# Nanobody recognition of a helix and loop surface on dihydrofolate reductase

A methionine projects from a helix of bacterial dihydrofolate reductase, offering a flexible, hydrophobic side chain around which a binder can close. This site is the target of the 122-residue nanobody examined here. All structures are computed rather than measured, and the effect of each edit is inferred from how a model rates the predicted interface.

Target sequence: MPKPLHCIVAVARNGVIGQAGKLPWHIPEDLAWFMDQTAGGVMIEGPACYAELGKALPGRGTVVVSRDPAKSFPGAERVVSLDDALVAAERMDQWKGPTWITGGERIYALSLPLCERLLITRINRDFPGDRFFPADWSRLFTKLVSSKEGEYQGLGYAFEVWER

Starting nanobody: DVQLVESGGGSVQAGGSLRLSCAASGRIFDAFDVAWFRQAPGKEREFVVAINLRRGKESYADSVKGRFTISVDNAKDTVYLQMNSLKPEDTAVYYCAAIALDPRRLGLKEYWGLGTQVTVSS

Residues are numbered sequentially along each chain, without an antibody numbering scheme. Initially, nanobody F32, I99 and L108 surround that methionine, target M35, while CDR2 lies against target D36, A39 and G40. Each variant is compared with the reference, meaning the best design so far.

## 1. L106→R

With L106→R in CDR3, predicted affinity increases greatly. The leucine rests against target H26, and the arginine keeps that contact. Its long chain and polar tip may suit a loop histidine better than a purely hydrophobic group does. Elsewhere, nanobody D33 gains contact with target M35, and nanobody K57 loses target G40. These small shifts do not account for the size of the gain. The variant becomes the reference.

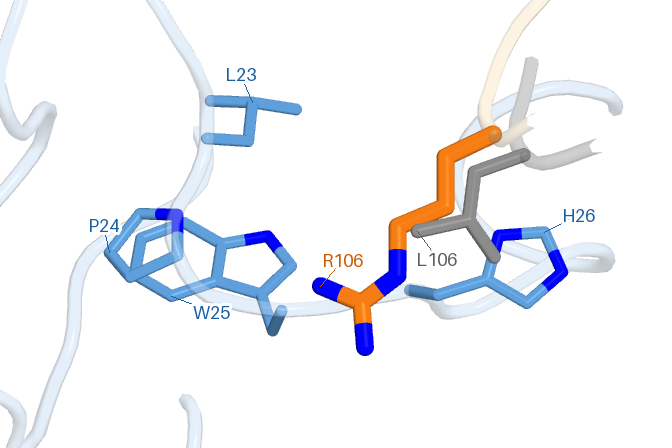
L106→R beside target L23, P24, W25 and H26, with the old side chain gray, the new one orange and target residues blue. These views use one predicted model apiece and draw its polar contacts as dashes; the text counts only contacts that most of the models share.

## 2. R54→L

The CDR2 edit R54→L makes the nanobody far less likely to bind, by the model. In the reference, the arginine forms salt bridges with target E29 and D36 and lies against target A32. With leucine, the model cannot place the nanobody reliably, so no new contacts can be described. A side chain unable to hydrogen-bond is probably a poor neighbour for this acidic helix face. R54 stays.

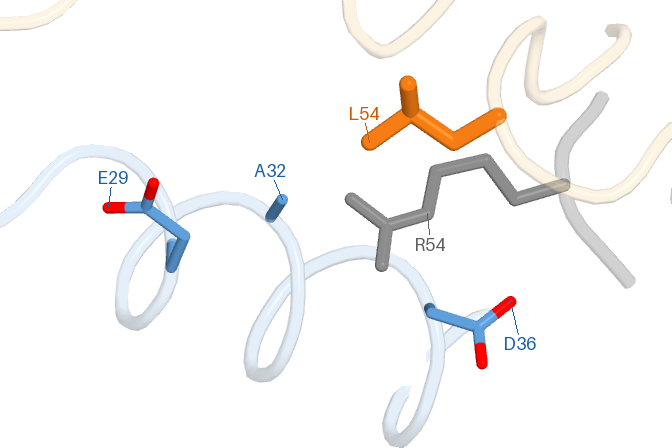
R54→L near target E29, A32 and D36.

## 3. K57→I

Predicted binding is improved by K57→I, also in CDR2. The lysine leans on target A39, whereas the isoleucine only grazes A39 and G40. Nanobody R55 regains a hydrogen bond to the backbone of target D36, and nanobody I99 loses contact with target L57. Closer packing at the edited position is therefore not the explanation, though an uncharged side chain may sit more easily beside these small, uncharged residues. The edit is carried forward.

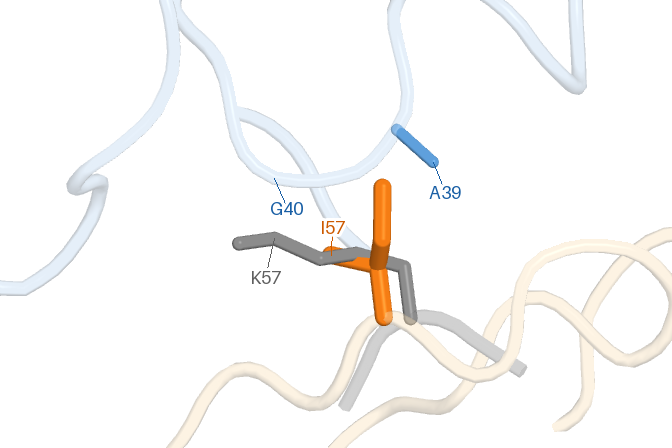
K57→I next to target A39 and G40.

## 4. D30→S

In CDR1, D30→S leaves predicted binding essentially unchanged. Neither side chain touches the target consistently, so the lost charge has no evident partner. Nanobody F47, N52 and I57 pick up contacts with target G59, D36 and A39, respectively, without apparent benefit. The reference keeps D30.

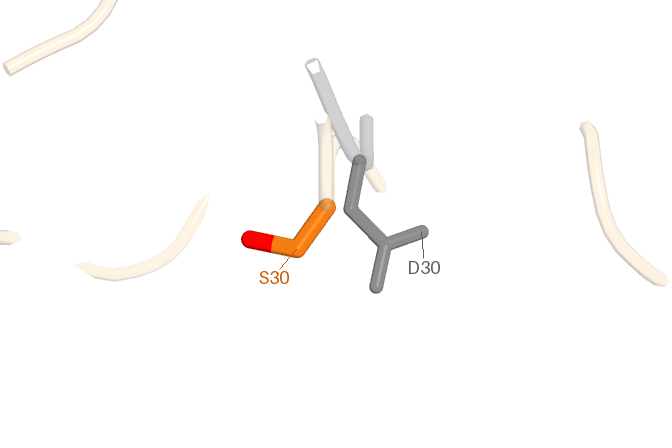
D30→S, with no target residue close enough to draw.

## 5. P103→E

The modelled interaction gets stronger with P103→E in CDR3. Neither proline nor glutamate has a lasting target contact, but nanobody R106 now hydrogen-bonds to target H26, and nanobody N52 meets target D36. Proline restricts the backbone, so its removal may let the loop present R106 more favorably. This variant is the new reference.

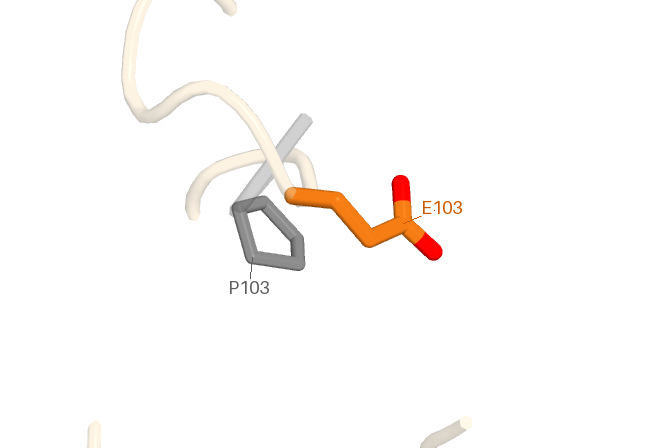
P103→E, with no target residue within drawing range.

## 6. I99→V

Predicted affinity is about the same after I99→V in CDR3. Valine is one methylene smaller than isoleucine, yet it fits against the same target residues, M35 and P58. Nanobody E110 also reaches that proline. Either branched hydrophobic side chain seems adequate for this nonpolar patch, and I99 is retained.

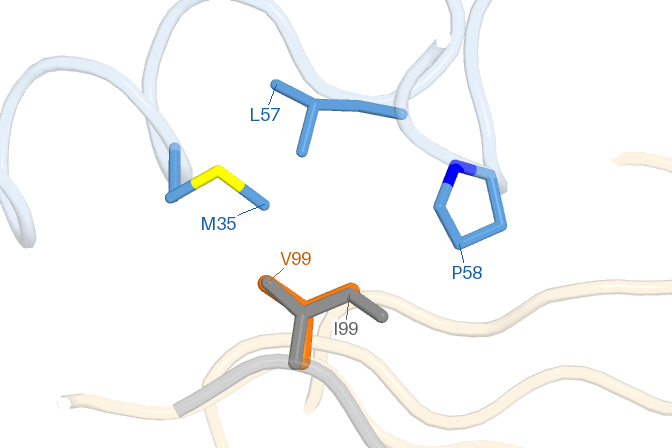
I99→V among target M35, L57 and P58.

## 7. R54→Y

When CDR2 carries R54→Y, predicted affinity decreases sharply. Tyrosine still lies against target D36, but the salt bridge disappears and the hydroxyl makes no hydrogen bond in its place. Together with the leucine result, this suggests that the aspartate needs a well-placed polar partner, and that covering it is not enough. The edit is discarded.

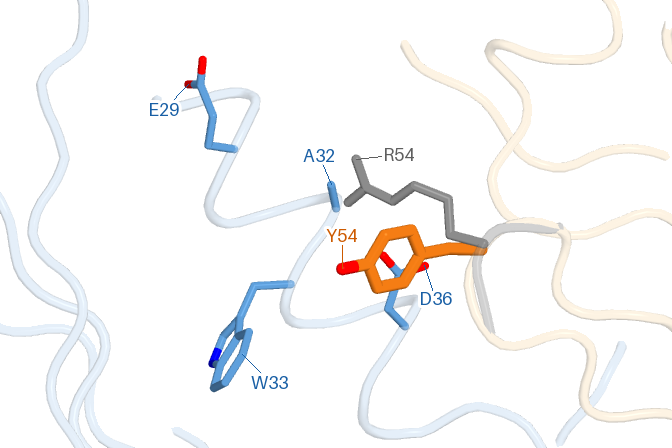
R54→Y facing target E29, A32, W33 and D36.

## 8. L108→W

The CDR3 edit L108→W has no appreciable effect on predicted binding. Leucine nestles among target L31, M35, L53 and L57. Tryptophan keeps M35 and L57, exchanges the other packing for target K55 and P58, and hydrogen-bonds to the backbone of L53. Meanwhile, nanobody I99 loses target M35. The larger ring appears to redistribute contacts, with gains and losses cancelling. L108 remains.

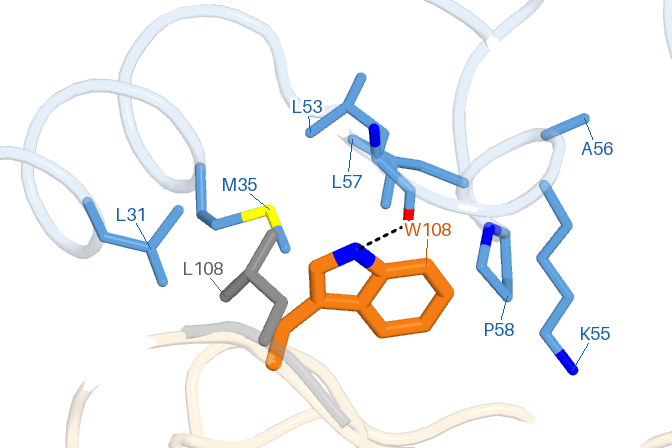
L108→W amid target L31, M35, L53, K55, A56, L57 and P58.

## 9. A31→I

Predicted affinity is higher with A31→I in CDR1. Neither side chain engages the target steadily, although nanobody D33 and I57 settle against target M35 and A39, respectively. The bulkier, β-branched residue might steady the loop that carries F32 and D33, but the contacts offer no direct explanation. I31 joins the reference.

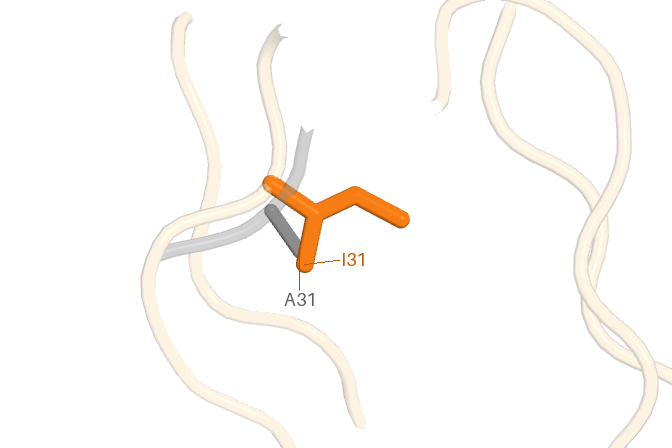
A31→I, with no target residue near enough to show.

## 10. K109→E

Reversing a CDR3 charge through K109→E weakens the modelled interaction. The position has no stable target contact in either form. Nanobody R106 loses its hydrogen bond to target H26, which bonds to nanobody E103 instead, and nanobody R54 gains a salt bridge to target E29. The altered charge may rearrange CDR3 unfavorably, although the cause is uncertain. K109 is kept.

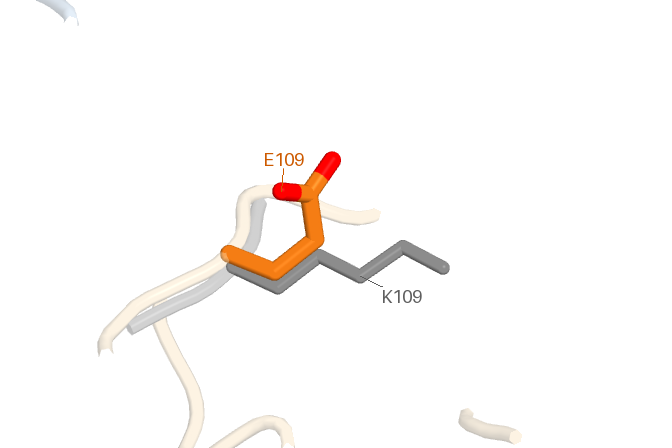
K109→E, with no target residue close enough to appear.

## 11. I99→V

Applied to the reference that now contains I31, I99→V again leaves predicted affinity roughly level. Valine preserves the packing on target M35 and P58, and nothing shifts elsewhere. The extra carbon of isoleucine thus seems dispensable in both backgrounds, but removing it brings no advantage. The reference stands.

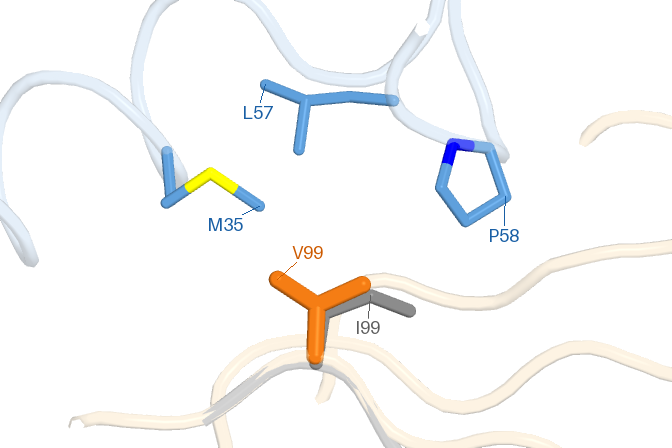
I99→V alongside target M35, L57 and P58.

## 12. I28→T

With I28→T in CDR1, the nanobody is about as likely to bind, by the model. Both residues lack persistent target contacts, which may explain why a polar side chain can replace a hydrophobic one. A new contact between nanobody R105 and target P28 makes no evident difference. The edit is not adopted.

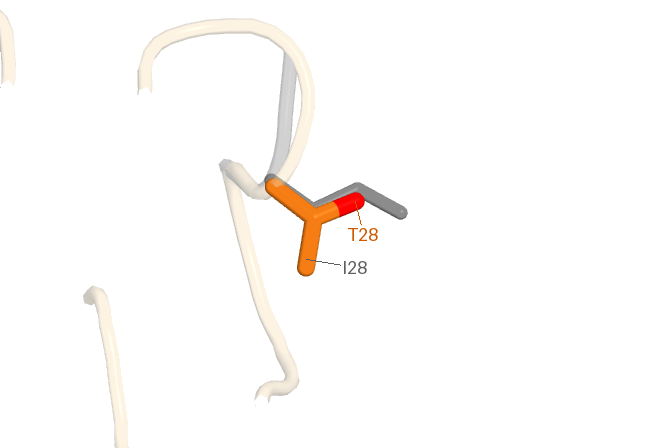
I28→T, with no target residue in range to draw.

## 13. R54→N

Predicted binding is largely unchanged by R54→N in CDR2. Asparagine stays against target D36 and replaces the salt bridge with a hydrogen bond. A positive charge is therefore not required here. What arginine and asparagine share, and what the leucine and tyrosine variants do not show, is a direct polar bond to the aspartate. The reference retains R54.

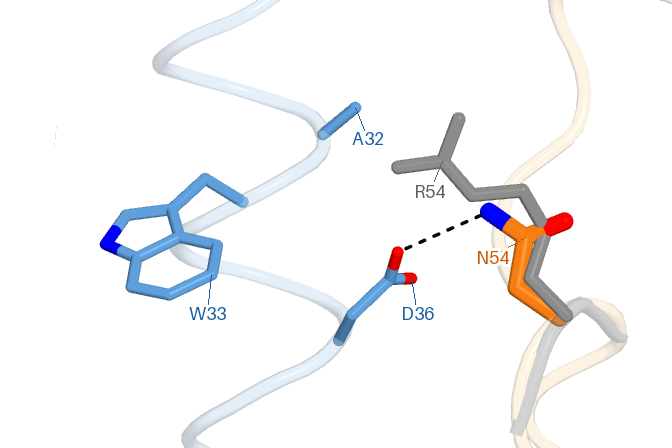
R54→N close to target A32, W33 and D36.

## 14. R55→K

At the neighbouring CDR2 position, R55→K produces a modelled interaction of similar strength. Lysine preserves the charge and the packing against target D36, but gives up the hydrogen bond to its backbone. Nanobody R105 also touches target P28. The backbone bond appears dispensable, at least with a long, basic replacement. R55 is left in place.

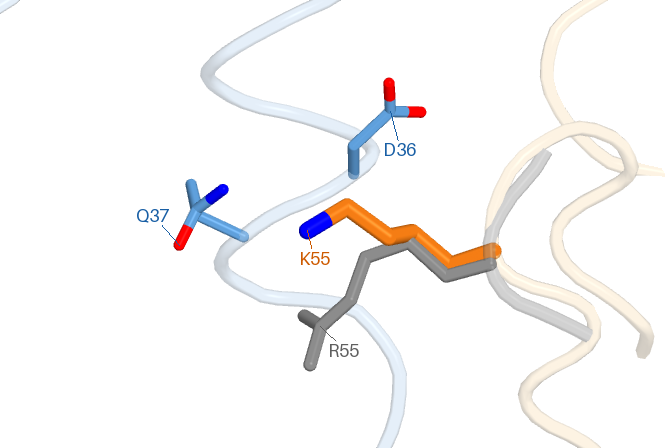
R55→K beside target D36 and Q37.

## 15. D33→N

Predicted affinity is much lower with D33→N in CDR1. The aspartate forms a salt bridge with target R60 and touches target M35. Asparagine, though nearly identical in size, makes only a hydrogen bond to R60 and loses the methionine contact. Unlike at nanobody position 54, a neutral hydrogen bond seems unable to replace the charge pair. D33 is retained.

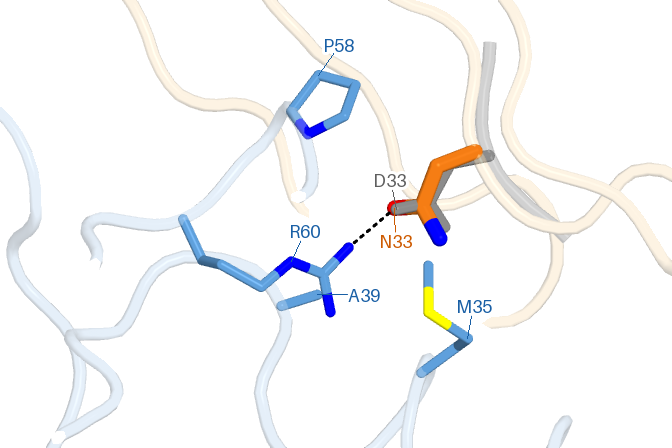
D33→N among target M35, A39, P58 and R60.

## What the target favors

The best design overall combines A31→I, K57→I, P103→E and L106→R. Its predicted affinity is far higher than that of the starting nanobody, and its interface is modelled with confidence.

Final nanobody: DVQLVESGGGSVQAGGSLRLSCAASGRIFDIFDVAWFRQAPGKEREFVVAINLRRGIESYADSVKGRFTISVDNAKDTVYLQMNSLKPEDTAVYYCAAIALDERRRGLKEYWGLGTQVTVSS

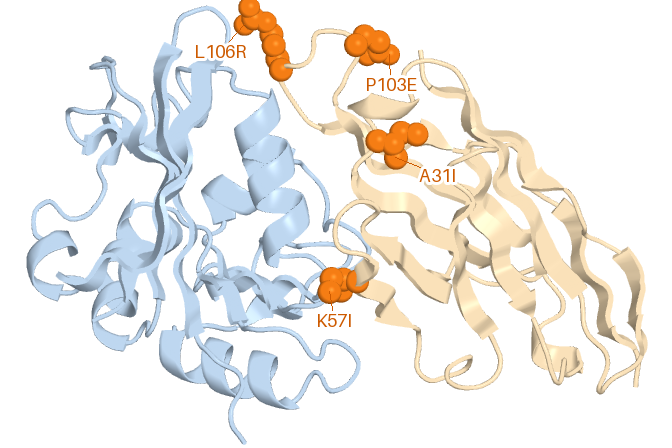
The final complex, with the target pale blue, the nanobody pale orange and side chains that differ from the start as orange spheres.

The predictions favor a hydrophobic centre bordered by specific polar partners. Nanobody F32, I99 and L108 cover target M35, with valine tolerated at 99 and tryptophan at 108. Nanobody F37, F47 and L101 extend the packing to target P58, W95 and P28, respectively, and nanobody E110 pairs with target K55, although these positions are untested.

Around that centre, the model favors a negative charge at nanobody position 33 for target R60, and arginine or asparagine at 54 to bond with target D36. Either arginine or lysine serves at 55. It prefers arginine to leucine at 106, beside target H26, and isoleucine to lysine at 57, beside target A39. Nanobody I31 and E103 are also favored, probably through indirect effects on their loops. The edits to avoid, by these predictions, are neutralizing D33, placing leucine or tyrosine at 54, and reversing the charge of K109.